# Reading a minibinder's interface with holo-[acyl-carrier-protein] synthase

The target is holo-[acyl-carrier-protein] synthase from Anaerolineae: MVLGVGIDIVEIKEIADSIQNEAFLRRVFTHAELKAVERYRNKAEHLAGKFAAKEAFMKAIGAGIQQEVWFTQIEVLSDESGKPHIHASGEAEKRMKETNAAQIHVSISHAGDVAVAVVILDR

The starting design is a 66-residue minibinder: MTKEELKALEKELSRKIKEVLAKKKEVAAMPTLDKEKQEEIQSKLDDILVYFMVERIRTRRLIRAA

A model of the two together, with the target as the first chain:
């Protein structure tokens, strides 16, 4: 049973510009996420996909970002096949559990100059 | 919000970002702050900075969609 849906679109250029600021980089992305993109020439594209996924997740749980809910509590990593997965922790996890969701599905696409993500929260 | 209101918000967020960056530089130049207080203030300013940067990204997206 679908309990929440979120979609987000972000310009890759906006993320490319924003990650030039170290505070933005470190407060939006986990160490594991930053390490996962080190090997790519187009790091901003991959990070934009993760940013869109985090935004979509927040929309799916019906919560706006507040000081207690941090972007790093929504970790987006890919398995060996390249399939993205979300691991929620802290306040993000708590709010997800309040929706009674047990599974998080995420899809990330890049189309020209944007990254798009869809998140579905499921029983 | 109208497209005009969204553009005004984007400008205000950009101004706030510049103010926080200027404050960070000002605090960094204060020789009388000990290291622990310096780090605490810089961390709080960074939280505020990132909040405004994220809100500006969201606002710019809404302007494009309007």
């Amino acid at each position: 049973m679908v309990l929440g849906v979120g979609i987000d679109i972000v310009e890759i250029k906006e993320i490319a510009d924003s990650i030039q600021n170290e505070a933005f980089l470190r407060r939006v992305f986990t160490h594991a996420e930053l390490k996962a993109v080190e090997r790519y020439r187009n790091k901003a594209e991959h990070l934009a996909g993760k940013f869109a996924a985090k935004e979509a997740f927040m929309k799916a749980i019906g919560a706006g970002i507040q000081q207690e809910v941090w972007f790093t509590q929504i970790e987006v990593l890919s398995d060996e096949s390249g399939k993205p997965h979300i691991h929620a922790s802290g306040e993000a996890e708590k709010r997800m559990k309040e929706t009674n969701a047990a599974q998080i599905h995420v899809s990330i696409s890049h189309a020209g100059d944007v990254a798009v993500a869809v998140v579905i929260l499921d029983r | 919000m109208t497209k005009e209101e969204l553009k005004a918000l984007e400008k205000e967020l950009s101004r706030k970002i510049k103010e926080v960056l200027a404050k960070k530089k000002e605090v960094a130049a204060m020789p009388t702050l000990d290291k622990e207080k310096q780090e605490e203030i810089q961390s709080k300013l960074d939280d505020i900075l990132v909040y405004f940067m994220v809100e500006r990204i969201r606002t710019r997206r809404l302007i494009r969609a309007a």

The binder's second helix lies across a target site that includes hydrophobic F24, F51 and F71, positive R27, and acidic D8, E11, E14 and E55. Each candidate makes swaps in the working design, the best binder so far, and is compared with it. All structures and outcomes here come from computation, not measurement.

## 1. Positions 58 and 60

Does swapping R to T at position 58 and R to L at position 60 weaken or strengthen the predicted grip?

Result: It weakens it. The arginines form salt bridges with target E55 and E14, respectively. T58 only grazes E55, while L60 rests against E14 without answering its charge. Binder R56 picks up a bridge to E14, apparently too little compensation, though neither swap can be blamed alone.

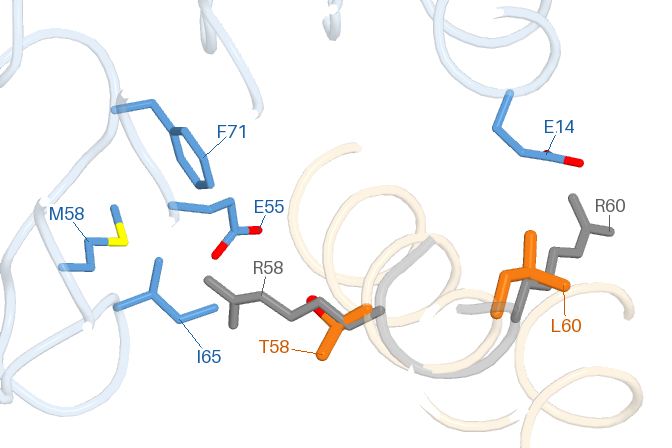
Swaps R58T and R60L near target E14 and E55, with old side chains gray, new ones orange and target residues blue. The close-ups each come from a single predicted structure, whose polar contacts are dashed; some don't hold up in repeat predictions, and the text doesn't count them.

## 2. Position 62

Is L to A at position 62 predicted to mature affinity?

Result: No, predicted affinity stays about flat. Neither side chain keeps contact with the target, so trimming the leucine probably costs the interface little. The swap is not kept.

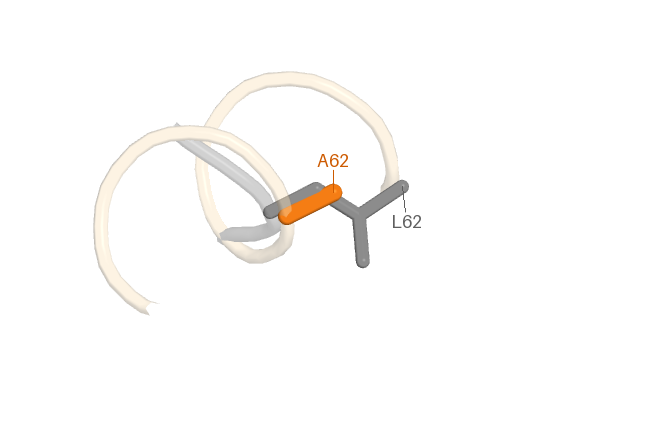
Swap L62A, with no target residue near enough to draw.

## 3. Position 54

How does modelled binding shift, if at all, with V to K at position 54?

Result: It shifts sharply downward. V54 nestles against target F71, and with lysine the model finds no reliable placement for the binder. A long, charged side chain likely fits poorly where a compact, greasy one meets an aromatic ring.

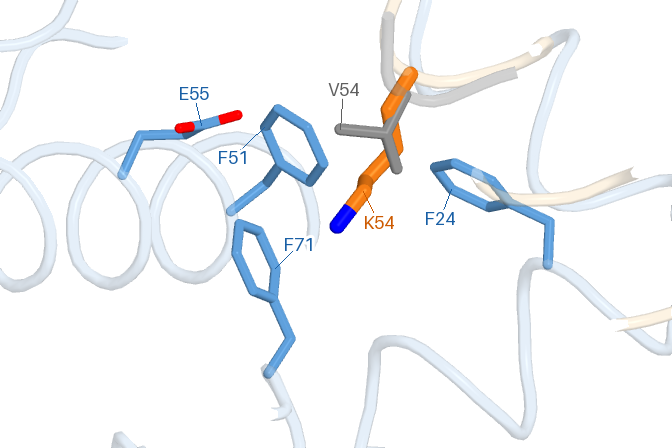
Swap V54K near target F24, F51, E55 and F71.

## 4. Position 60

Does R to E at position 60 loosen or tighten the computed grip?

Result: It loosens it greatly. R60 pairs with target E14, and the glutamate version has no trustworthy docked structure. Turning an attractive pair into neighboring negative charges is the likely cause.

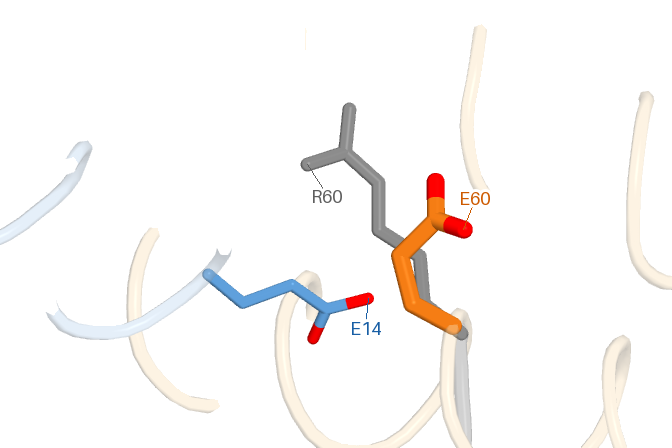
Swap R60E beside target E14.

## 5. Position 61

Would R to K at position 61 count as affinity-maturing in the model?

Result: Yes, predicted affinity improves. R61 bridges to target D8 but sits close to the target's positive K59. Lysine keeps the D8 bridge, adds one to target E55 and lies against target V10, without that close approach to K59. Its smaller charged tip seems to fit better between the acids. This becomes the working design.

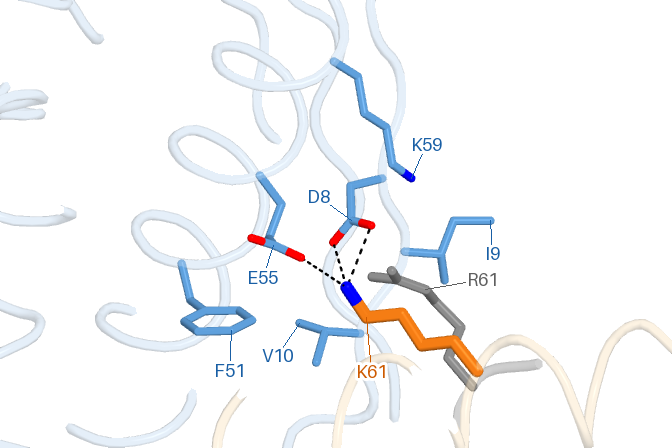
Swap R61K among target D8, V10, E55 and K59.

## 6. Position 39

Does E to A at position 39 move predicted binding?

Result: It hardly shifts. This position is on the binding helix, but neither residue engages the target steadily, so there is presumably no pairing to lose. The working design keeps E39.

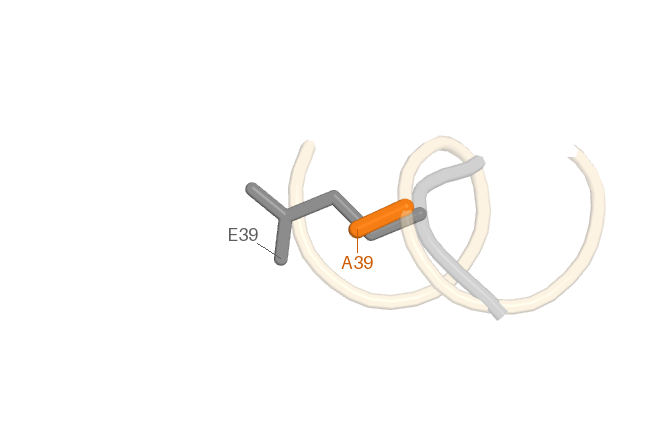
Swap E39A, with no target residue in drawing range.

## 7. Position 47

Is the modelled grip stronger or weaker with D to E at position 47?

Result: Weaker. In the working design, binder D46 and D47 both form salt bridges with target R27. E47 merely brushes that arginine, and the D46 bridge disappears too. The charge is unchanged, which suggests that the extra methylene spoils the geometry.

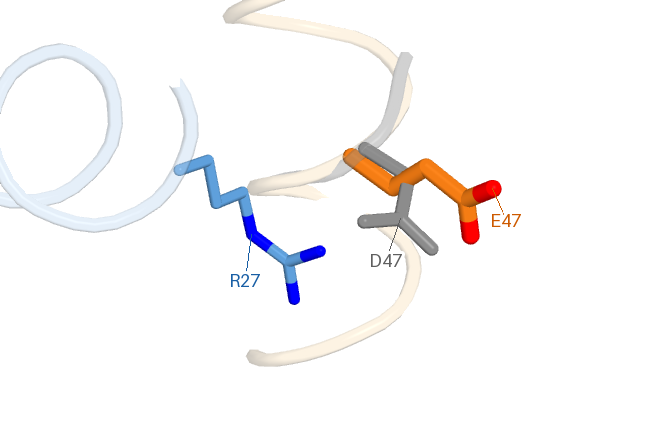
Swap D47E beside target R27.

## 8. Position 53

Should we expect M to N at position 53 to mature affinity?

Result: No, predicted affinity erodes badly. M53 fits against target S18, N21 and F24, whereas asparagine leaves the binder's placement uncertain. Shorter and more polar, it probably cannot cover the surface that flexible methionine does.

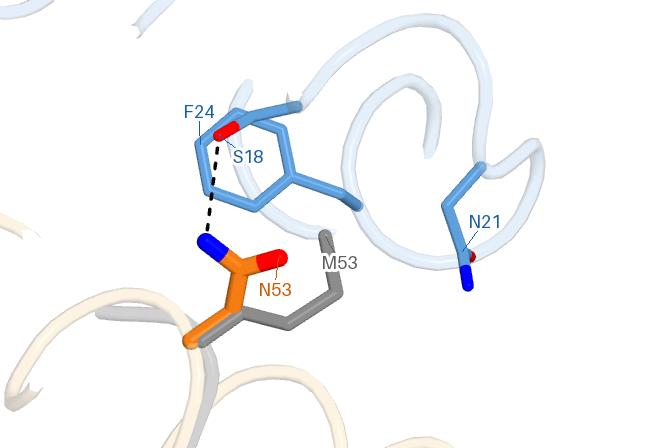
Swap M53N near target S18, N21 and F24.

## 9. Positions 21 and 47

Where does computed binding go with L to Y at position 21 and D to P at position 47?

Result: It goes down. On the binder's first helix, Y21 gains a hydrogen bond to target N21, which leucine only skims. P47 touches target R27 but cannot form a salt bridge. Binder S43 also loses its hydrogen bonds to R27, and binder D46 no longer lies against it. Proline may distort the helix here, though its effect is not isolated.

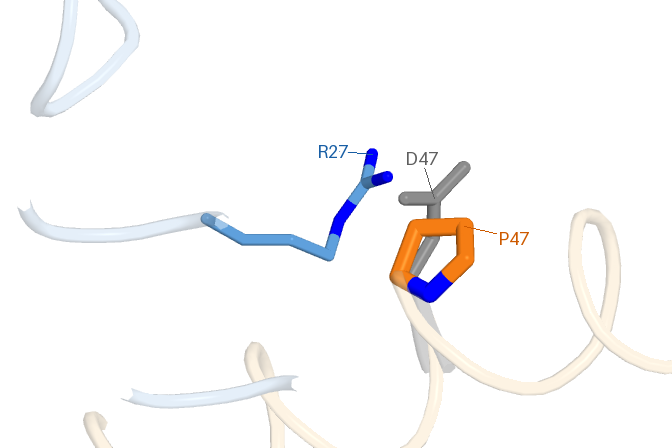
Swap D47P beside target R27.

## 10. Positions 47 and 61

What do D to Q at position 47 and K to Q at position 61 do to the predicted grip?

Result: They weaken it. Q47 scarcely reaches target R27, and binder D46 loses its bridge there. Q61 stays against target V10 and hydrogen-bonds to the backbone of target I9, but gives up the bridges to D8 and E55. Binder V50 gains contact with target W70. Together, these neutral contacts seem a poor trade for charge pairs.

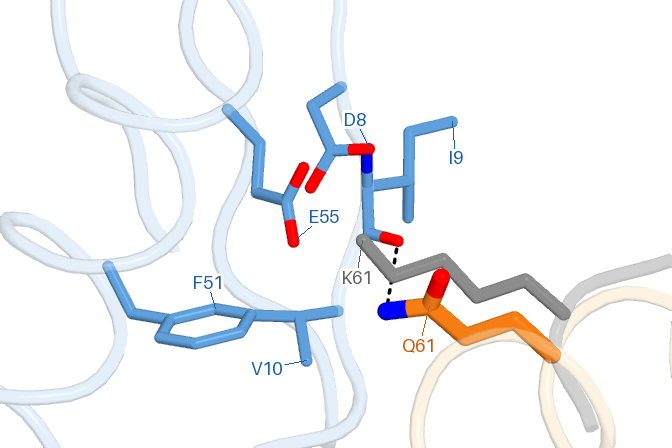
Swap K61Q near target D8, I9, V10 and E55.

## 11. Position 57

Is I to N at position 57 an affinity-maturing swap in the prediction?

Result: No, modelled affinity drops steeply. I57 sits against target F24 and F51, and with asparagine no convincing complex emerges. Burying an amide against these rings likely strips away its water without offering hydrogen bonds in return.

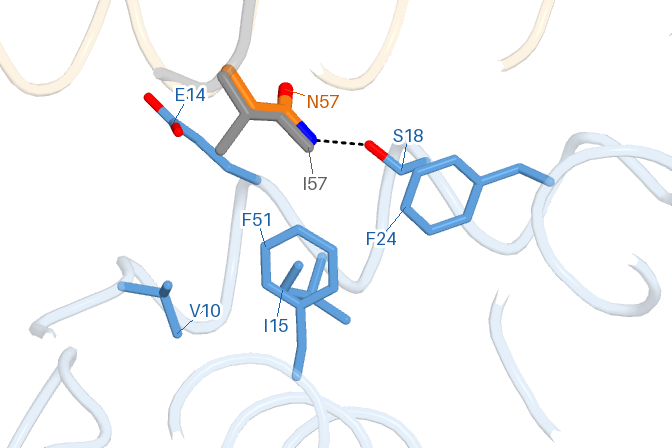
Swap I57N near target I15, F24 and F51.

## 12. Positions 46 and 49

How does predicted binding respond to D to S at position 46 and L to A at position 49?

Result: It falls a long way. S46 still touches target R27 but loses aspartate's salt bridge and its contact with target A23. A49 gives up leucine's faint touch on target N21. Binder K61 gains a hydrogen bond to the target's I9 backbone. The lost bridge is a plausible cause, but the swaps are not tested separately.

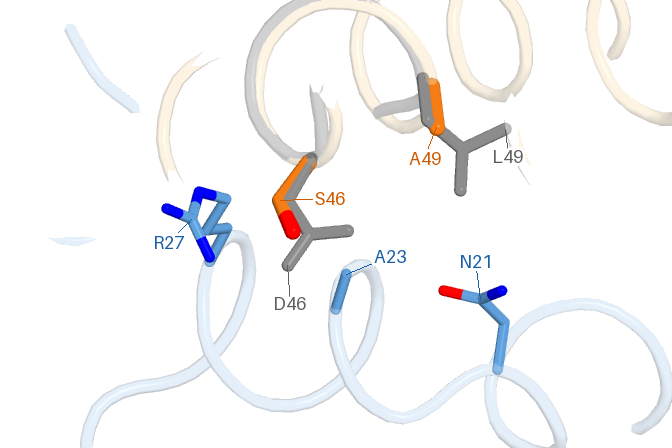
Swaps D46S and L49A near target N21, A23 and R27.

## 13. Positions 26 and 42

Do E to A at position 26 and Q to M at position 42 weaken or strengthen the computed grip?

Result: They strengthen it. Position 26 is on the first helix and 42 on the second, and neither holds a target contact before or after. Contacts therefore don't explain the gain, and neither swap gets individual credit. Both enter the working design.

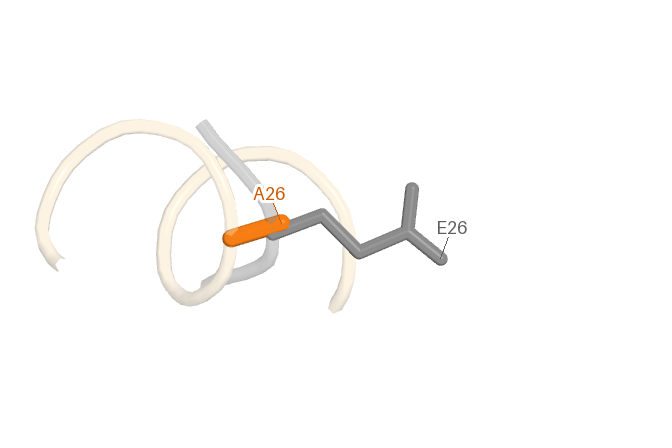
Swap E26A, with no target residue close enough to show.

## 14. Positions 58 and 64

Are R to Y at position 58 and R to H at position 64 expected to mature affinity?

Result: No, they erode predicted affinity. R58 bridges to target E55, and R64 now bridges to target E11 and E14. The mostly uncharged replacements only graze E55 and E11, respectively. Binder V50 gains contact with target W70, and binder Y51 and E55 with target I65, but this apparently fails to replace the charge pairs.

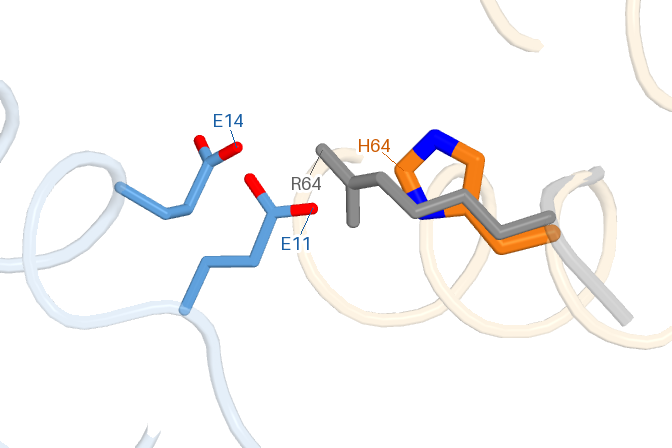
Swap R64H near target E11 and E14.

## 15. Positions 50 and 64

Which way does modelled binding shift with V to M at position 50 and R to D at position 64?

Result: Far downward. M50 keeps valine's contact with target R27 but trades A23 and F24 for V28, I65 and W70. Binder Y51 gains target I65, and binder V54 gains target F24. Meanwhile, D64 replaces the bridges to target E11 and E14 with a negative charge beside E11. Repulsion is a reasonable suspect, although methionine's bulk may contribute.

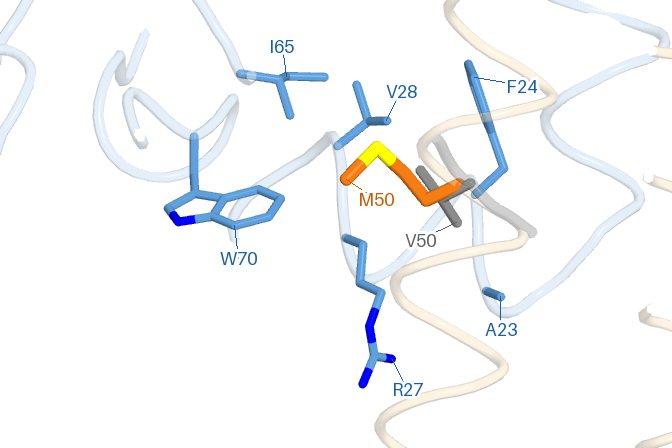
Swap V50M near target A23, F24, R27, V28, I65 and W70.

## 16. Position 41

Does I to R at position 41 loosen or tighten the predicted grip?

Result: It tightens it. Neither residue, on the second helix, makes a lasting target contact, so the contacts offer no explanation. Longer-range attraction to the target's acids is possible but untested. The swap is carried forward.

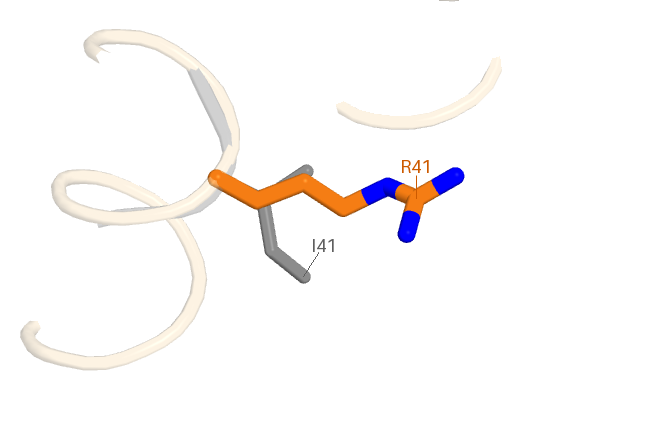
Swap I41R, with no target residue near enough to appear.

## What this target wants

The best design overall is candidate 16: MTKEELKALEKELSRKIKEVLAKKKAVAAMPTLDKEKQEERMSKLDDILVYFMVERIRTRKLIRAA

It carries E to A at position 26, I to R at position 41, Q to M at position 42 and R to K at position 61. Its interface is modelled with confidence, and its predicted binding is far better than the starting design's.

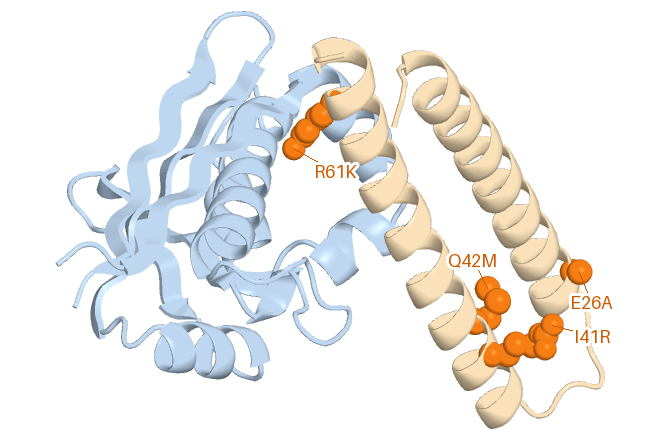
The final complex, with the target pale blue, the binder pale orange and side chains that differ from the start as orange spheres.

The predictions favor a helix with a hydrophobic middle. Binder V50, M53, V54 and I57 cover target F24, F51, F71 and their neighbors. Avoid polar or charged replacements at 53, 54 and 57, where each one tried leaves the modelled complex uncertain.

At one end, the predictions favor short acids at binder positions 46 and 47, joining S43 around target R27. Even glutamate at 47 fares worse.

At the other end, they favor positive side chains facing the target's acids: R58 for E55, R60 for E14, R64 for E11, and lysine over arginine at 61 for D8 and E55. Avoid acids here above all. Neutral replacements also fare worse, though they are only tried in pairs. Positions outside the interface are worth exploring too, even when contacts cannot explain the predicted gains.